The target was a SET domain-containing protein from Verrucomicrobiae.

Target sequence: MSASRAKEEPLYLVRNSPIHGRGLYARKFIEKDTWIVQYVGEKVDKDESDRRANALLESSKDTGGAKVYMFILNDEWDIDGDVDWNDARLANHSCDPNVEAQTWEEKEIWFVALRDIQPGEELTFNYGFDLEHWEEHPCQCGTKRCIGYIAAEEYWPTLKRKIAGKKAAKTRKRKMASSATALAQAGE

Starting minibinder sequence: MSFEEVFRVIREKLSDDDEIEDIEEVDPNYYVIRYRDRRGRFRTLIIIEDEDGKIHVVRLPQMRR

The predicted pose of the binder on its target:
Amino acid sequence: MSASRAKEEPLYLVRNSPIHGRGLYARKFIEKDTWIVQYVGEKVDKDESDRRANALLESSKDTGGAKVYMFILNDEWDIDGDVDWNDARLANHSCDPNVEAQTWEEKEIWFVALRDIQPGEELTFNYGFDLEHWEEHPCQCGTKRCIGYIAAEEYWPTLKRKIAGKKAAKTRKRKMASSATALAQAGE
Amino acid sequence: MSFEEVFRVIREKLSDDDEIEDIEEVDPNYYVIRYRDRRGRFRTLIIIEDEDGKIHVVRLPQMRR
């Protein structure tokens, strides 16, 4: 452990976020490709990760929100970032992020600036979800690019089709209900 | 960084079930490999050679949903 590291101020601040809960914000100008903060925590195998994720999901049903603190590190391990010394856990998802999570050497996860970031900008990244449970993960990042749900950009063409299909099904149900009501009233 | 070294890293880090969709040379020392794993999930492997000639492996991880 280096004494110089203990004296350095972080490139971010923790504040309340209009996206969700708390968030990370740039304390000063951050140049593209800067390594901002490490995502740290307990390394757990997949079975333990499943047990913790299921327990967390079950407990969050009463509070109305899913917490997302696990990172997939590789095929054998996840990182459980639900620890007080992991400020990176507070970073919110965005459909138009300024930060990218990168796993280096299959060992360390760092948030790295995708572009120059001005003081006061919220630091956000794309959480990278697939579409298995996409409806459970709405997105309120507020950006113009927001697709409405948390998903890696590679999935967006497929996700747009799923969203359109959901809207079409809802419209058919309303039209059928209106027709049934009109028929019942006319038959009176 | 030689193509032989890039393909050596690919052979080490990807399994036979992984399906490579794209290999992009961003510059001679920076390669982005986009692939699908056996579950069909999009994955990205990045191979970087630094100024000292050391090869780094970088992945874009996803959070657990």
């Amino acid at each position: 452990m280096s004494a110089s590291r203990a004296k350095e101020e972080p490139l971010y601040l923790v504040r309340n976020s209009p996206i969700h809960g708390r968030g990370l914000y740039a304390r000063k100008f951050i140049e593209k490709d800067t390594w901002i903060v490490q995502y740290v925590g307990e390394k757990v195998d997949k079975d333990e990760s499943d047990r913790r994720a299921n327990a967390l999901l079950e407990s969050s049903k009463d509070t109305g929100g899913a917490k997302v603190y696990m990172f997939i590190l590789n095929d054998e391990w996840d990182i459980d970032g639900d620890v007080d010394w992991n400020d990176a856990r507070l970073a919110n998802h965005s459909c138009d992020p300024n930060v990218e999570a990168q796993t280096w050497e299959e060992k360390e996860i760092w948030f790295v600036a995708l572009r120059d970031i001005q003081p006061g900008e919220e630091l956000t990244f794309n959480y990278g979800f697939d579409l298995e449970h996409w409806e459970e993960h709405p997105c309120q990042c507020g950006t113009k690019r927001c697709i409405g749900y948390i998903a890696a950009e590679e999935y967006w063409p497929t996700l747009k089709r799923k969203i359109a299909g959901k809207k079409a099904a809802k419209t058919r149900k309303r039209k059928m209900a209106s027709s049934a009501t009109a028929l019942a009233q006319a038959g009176e | 960084m030689s193509f032989e070294e890039v393909f050596r890293v690919i052979r080490e880090k990807l399994s036979d079930d992984d399906e490579i969709e794209d290999i992009e040379e961003v510059d001679p020392n920076y390669y982005v490999i986009r692939y699908r794993d056996r579950r069909g999930r999009f994955r990205t492997l990045i191979i970087i050679e630094d100024e000292d000639g050391k090869i780094h492996v970088v992945r874009l991880p996803q959070m657990r949903r």

Every structure and every effect on binding described here came from computation, and none from experiment.

## Candidate 1

The substitution was I to L at position 46, a binder strand residue with no steady target contact. Under this variant, interaction with the target was predicted to be disfavoured, and the starting design remained the template. L46 made no steady contact either, so the contacts did not explain the loss.

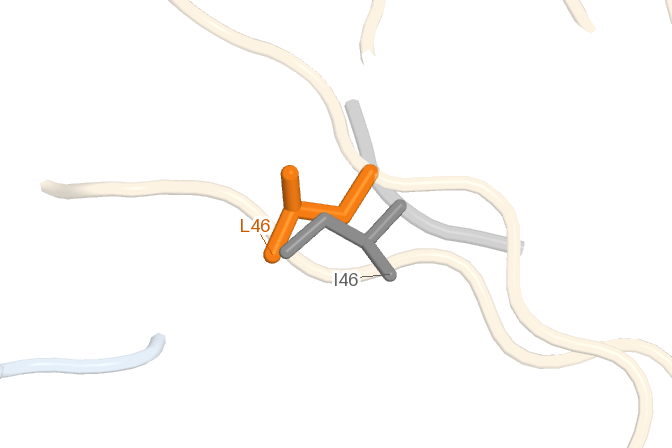
I to L at position 46, with no target residue near enough to draw; close-ups show old side chains in gray, new ones in orange and target residues in blue. Here and below, any dashes link polar atoms that lie close in one sampled model; only those that persist from model to model count as bonds in the text.

## Candidate 2

The substitution was L to M at position 60, in the binder's C-terminal loop, where leucine rested against target E100. Placed in the template, it shifted predicted binding very unfavourably. No reliable bound arrangement emerged. The longer, more flexible methionine may have seated this loop less well.

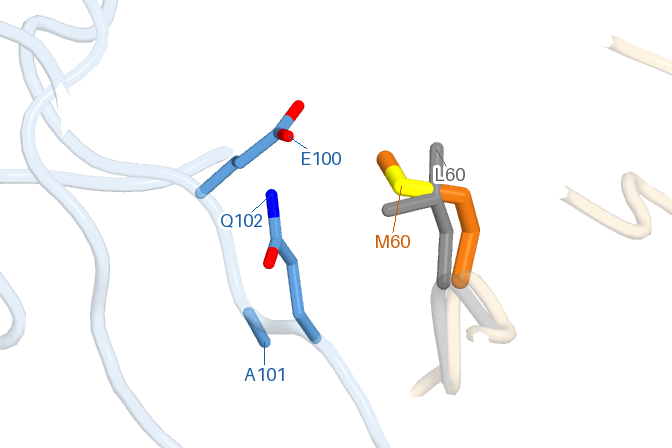
L to M at position 60, with target E100, A101 and Q102.

## Candidate 3

The substitutions were L to V at position 60, M to I at 63 and R to Y at 64. L60 touched target E100, while M63 lay among target V68, Y69, F71, F125 and Y127. R64 formed salt bridges with target D50 and D78. The variant's predicted binding fell far below the template's, and its placement was uncertain. Losing the positive charge or introducing branching among the aromatic rings could each have been responsible.

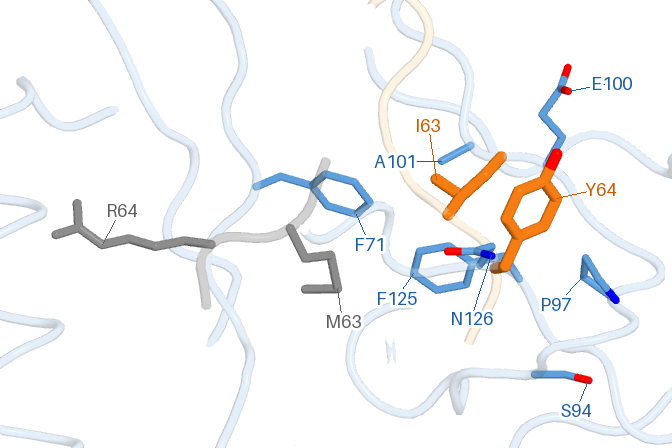
R to Y at position 64 and M to I at 63, overlaid on the earlier pose, with target residues including F71, E100 and F125.

## Candidate 4

The substitutions were L to F at position 60, Q to D at 62 and R to A at 65. L60 touched target E100, and Q62 touched target I72 and G128. R65 lay against target F129 and H137 and paired with D130 and E132. The computed effect on binding was favourable, and this candidate became the template.

F60 reached target Q102 as well as E100. D62 kept the backbone hydrogen bond to I72, and A65 retained only F129. The broader ring at 60 may have helped, but its share was not isolated. The salt bridges of R65 were dispensable in this combination.

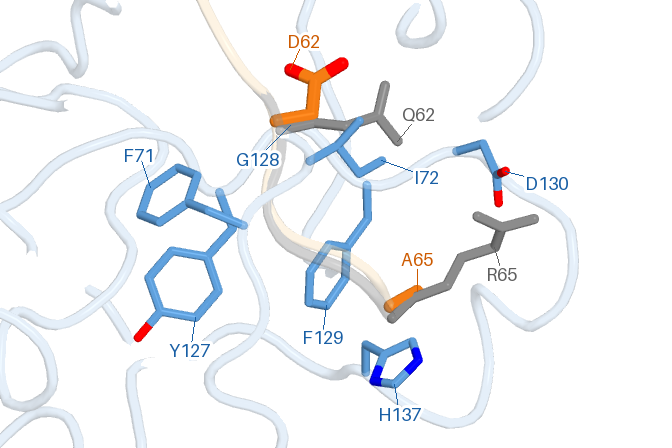
Q to D at position 62 and R to A at 65, with target residues including I72, G128, F129 and D130.

## Candidate 5

The substitution was R to F at position 59, a binder strand residue that made a backbone hydrogen bond with target T103 and a salt bridge with E106. Under this variant, interaction was predicted to be favoured, and F59 was carried into the template. The backbone bond persisted, the ring lay against E106, and binder V57 gained packing with target E105. Covering the glutamate's nonpolar stem may have been worth more than an exposed charge pair.

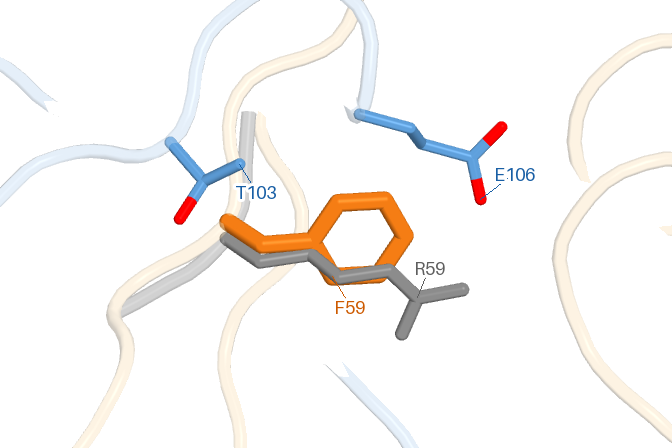
R to F at position 59, with target T103 and E106.

## Candidate 6

The substitutions were D to E at position 52, D to Y at 62 and R to K at 64. Binder D52 had no steady contact, D62 met target I72 and G128, and R64 engaged target S49, D50, M70, I72 and D78. Together they left predicted binding about where it was, and the template stood.

Y62 added packing on I72, whereas K64 lost it but kept the salt bridges. E52 stayed clear of the target, and binder R41 lost target E154. Lysine apparently supplied the charge suited to this acidic site, although gains and losses may have cancelled.

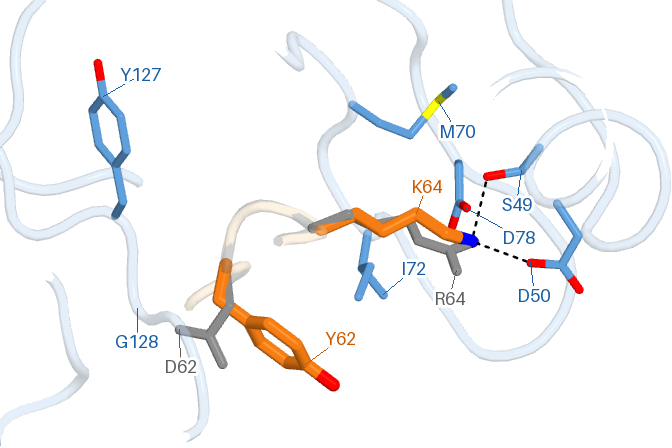
R to K at position 64 and D to Y at 62, with target residues including D50, I72, D78 and G128.

## Candidate 7

The substitutions were K to A at position 13, R to K at 39 and V to R at 58. Binder K13 paired from its helix with target E106, R39 had no steady contact, and V58 lay against target Q102 and W104. In predicted binding, the variant greatly underperformed the template, and no dependable complex was obtained. A long, charged arginine may have fitted poorly beside W104, but the removal of the lysine at 13 was another possible cause.

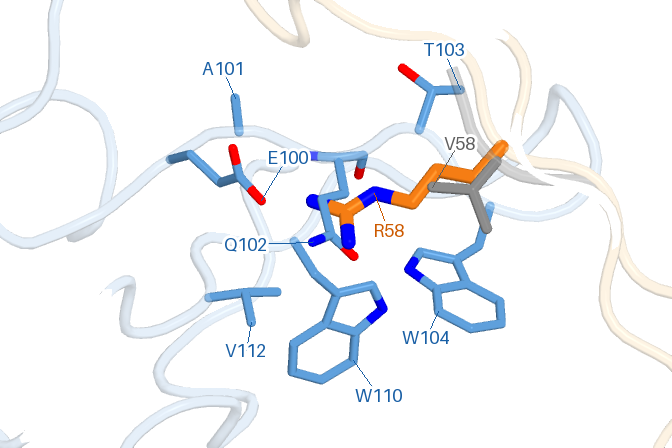
V to R at position 58, overlaid on the earlier pose, with target residues including Q102 and W104.

## Candidate 8

The substitutions were K to H at position 13, I to E at 55 and P to T at 61. K13 paired with target E106, I55 grazed E105, and P61 nestled among target F71, A101, Q102, T103 and I109. The predicted effect on binding was strongly unfavourable.

H13 offered E106 only a hydrogen bond, and E55 still grazed E105, now with a like charge. T61 gained hydrogen bonds to the backbone of target I72 and A101 but lost I109. Binder R41 also lost target E154 and Y155. The new bonds plausibly failed to repay the lost packing and charge pairing.

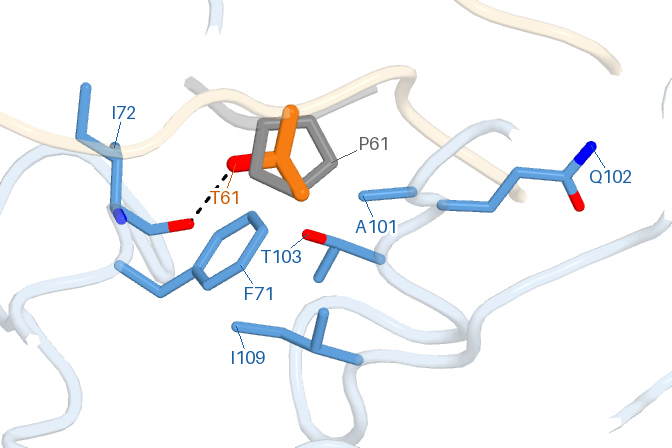
P to T at position 61, with target residues including F71, I72, A101 and I109.

## Candidate 9

The substitution was A to Q at position 65, the binder's C-terminus, where alanine touched target F129. Under this variant, interaction was predicted to be strongly disfavoured. Yet Q65 added packing on target H137 and hydrogen bonds to D130 and the backbone of H133, while binder V57 shifted its packing from target E105 to E106. These richer contacts did not account for the decline.

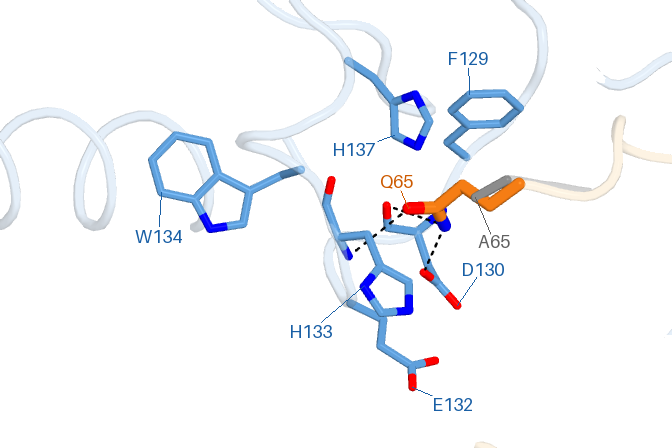
A to Q at position 65, with target residues including F129, D130, H133 and H137.

## Candidate 10

The substitution was R to P at position 41, a binder strand residue that lay against target E154 and Y155, with a salt bridge to the former and a hydrogen bond to the latter. In the template, it shifted predicted binding unfavourably. P41 kept only the packing on Y155, and binder F42 stopped packing against E154. The lost polar contacts were a likely cause, and proline may also have distorted the strand.

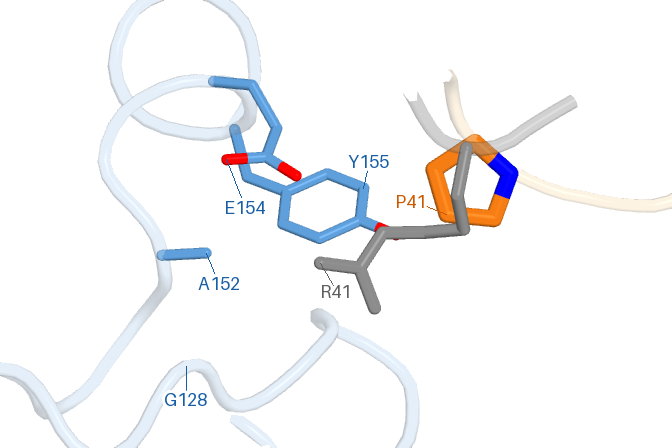
R to P at position 41, with target G128, A152, E154 and Y155.

## Candidate 11

The substitutions were V to S at position 57, F to L at 60 and A to Q at 65. V57 packed against target E105 and bonded to its backbone, F60 touched target E100 and Q102, and A65 touched F129. The variant's modelled binding lagged far behind the template's.

S57 kept the backbone bond without the packing, L60 lost Q102, and Q65 added a hydrogen bond to target D130. Binder R41 lost its packing on target E154 and Y155 and its salt bridge, while F42 gained Y155. Thinner packing may have contributed, though Q65 alone had already been predicted to cost heavily.

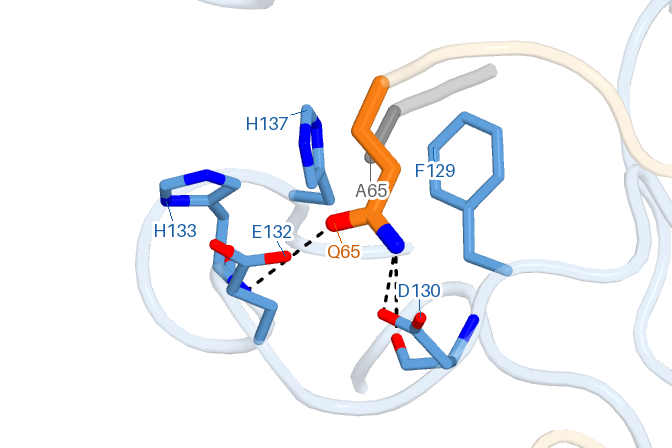
A to Q at position 65, with target residues including F129 and D130.

## Candidate 12

The substitutions were R to K at position 41, V to Y at 57 and R to N at 64. R41 engaged target E154 and Y155, V57 lay along E105, and R64 paired with D50 and D78. The computed verdict on binding was strongly unfavourable, and the binder could not be placed with confidence. Short, neutral asparagine could not reproduce the salt bridges at 64, a plausible cause that was not separated from the other substitutions.

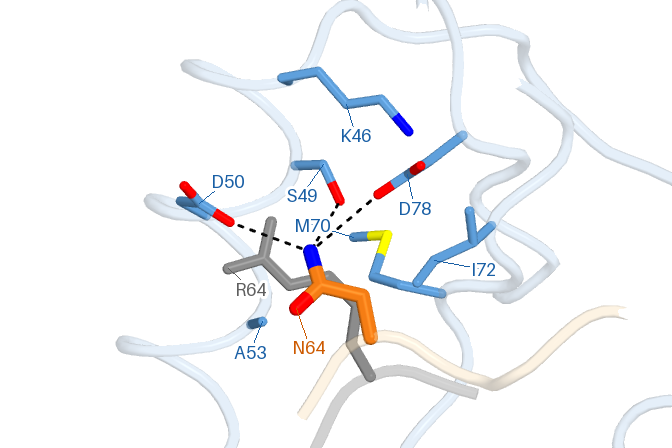
R to N at position 64, with target residues including S49, D50, M70 and D78.

## Candidate 13

The substitution was A to G at position 65, where the binder's methyl group touched target F129. Under this variant, interaction was predicted to be disfavoured. G65 only brushed target F129, H133 and H137, and binder V57 lost its packing on target E105. Removing the side chain probably cost a small nonpolar contact and loosened the terminus.

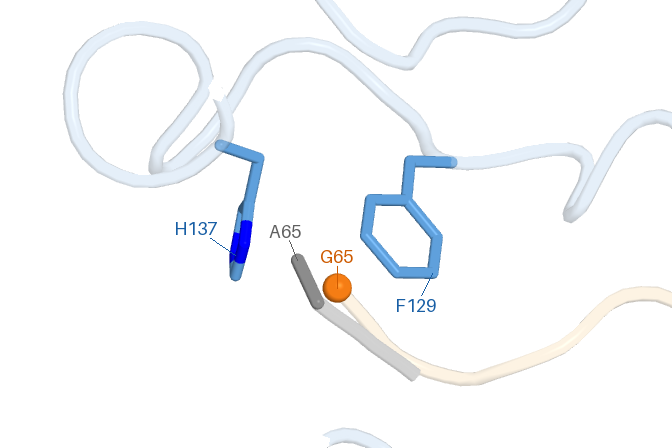
A to G at position 65, with target F129 and H137.

## Candidate 14

The substitutions were R to S at position 41, F to K at 42 and D to F at 62. R41 engaged target E154 and Y155, F42 lay against E154, and D62 met target I72 and G128. Introduced into the template, they shifted predicted binding sharply for the worse, leaving no credible bound model. Since a similar ring, tyrosine, had been accommodated at 62, the changes at 41 and 42 were the likelier cause.

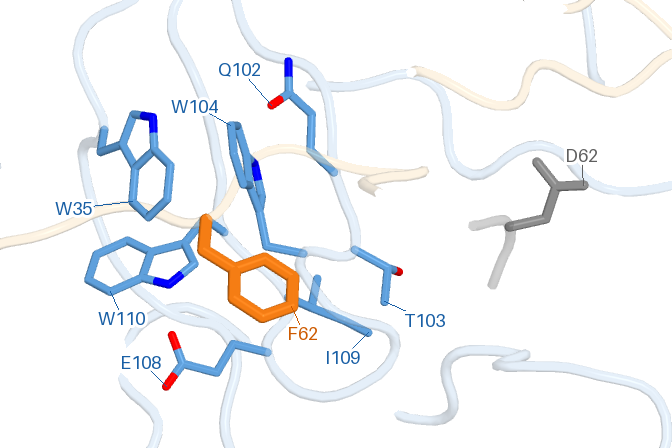
D to F at position 62, overlaid on the earlier pose, with target residues including Q102, W104 and I109.

## Candidate 15

The substitutions were F to L at position 60, D to Y at 62 and A to Q at 65. F60 touched target E100 and Q102, D62 touched G128 and bonded to the backbone of I72, and A65 touched F129. In predicted binding, the variant outperformed the template and replaced it.

L60 kept both partners, Y62 added packing on I72, and Q65 lay against target F129, H133 and H137. Binder R41 moved its salt bridge from target E154 to D130, and F42 regained a backbone hydrogen bond to target Y155. Each substitution had appeared earlier in a candidate that brought no predicted gain, so the benefit seemed to depend on the combination.

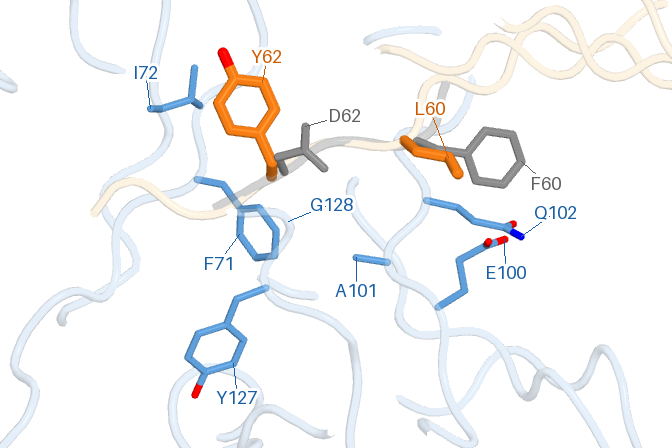
D to Y at position 62 and F to L at 60, with target residues including I72, E100, Q102 and G128.

## Candidate 16

The substitutions were K to D at position 13, I to V at 48 and Q to M at 65. K13 paired with target E106, I48 rested on target W104, and Q65 touched F129, H133 and H137. The predicted effect on binding was strongly unfavourable.

D13 put a negative charge beside E106, the shorter V48 lost steady contact with W104, and M65 lost H133. A hydrogen bond between binder V57 and target E105 also disappeared. Repulsion and reduced packing probably both contributed.

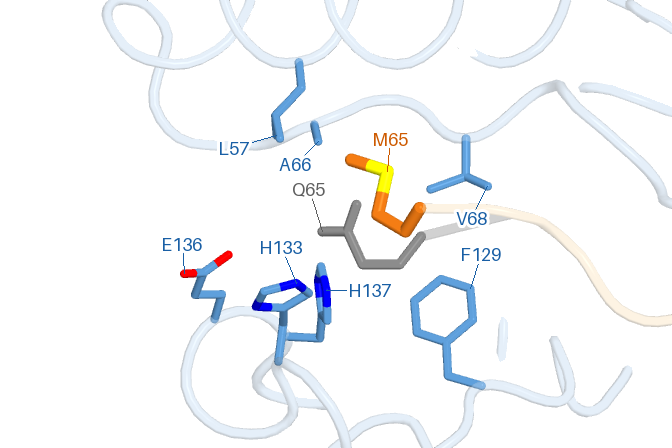
Q to M at position 65, with target residues including F129, H133 and H137.

## What the predictions favoured

Candidate 15 was the best design overall, with a confidently modelled interface and predicted binding far better than at the start. Its net substitutions were R to F at position 59, Q to Y at 62 and R to Q at 65.

Final sequence: MSFEEVFRVIREKLSDDDEIEDIEEVDPNYYVIRYRDRRGRFRTLIIIEDEDGKIHVVFLPYMRQ

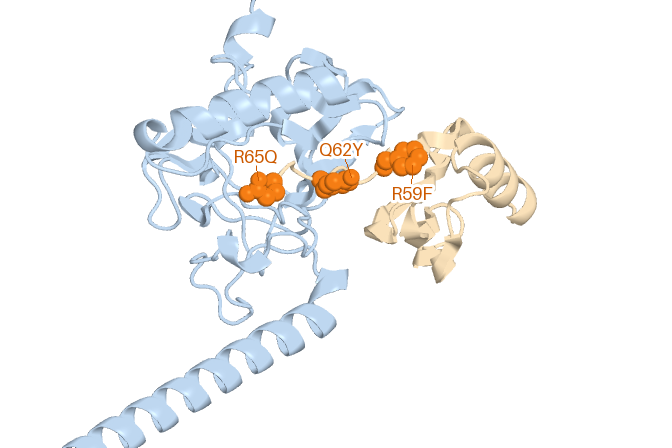
The final complex, with the target in pale blue, the binder in pale orange and side chains that differ from the start as orange spheres.

The interface rested chiefly on the binder's last strand and C-terminal loop. Binder V57 and F59 made backbone hydrogen bonds with target E105 and T103, while Y62, M63 and R64 did so with target I72, Y127 and M70.

Along this framework, the predictions favoured nonpolar packing: I48 and V58 against target W104, F59 against E106, leucine or phenylalanine at 60 over E100 and Q102, and P61 and M63 around F71. Binder F42 covered target E154 and Y155. They also favoured positive charge facing target acids: K13 near E106, R41 near E154 or D130, and arginine or lysine at 64 between D50 and D78. Support for many of these residues came only from their contacts and from grouped substitutions. Positions 62 and 65 depended on context, with aspartate and alanine suiting F60, and tyrosine and glutamine suiting L60.

The predictions argued against leucine at 46, methionine at 60, proline at 41, glycine at 65, and glutamine at 65 introduced alone. With less certainty, they argued against an acid at 13, a shorter side chain at 48, arginine at 58, threonine at 61 and a neutral residue at 64.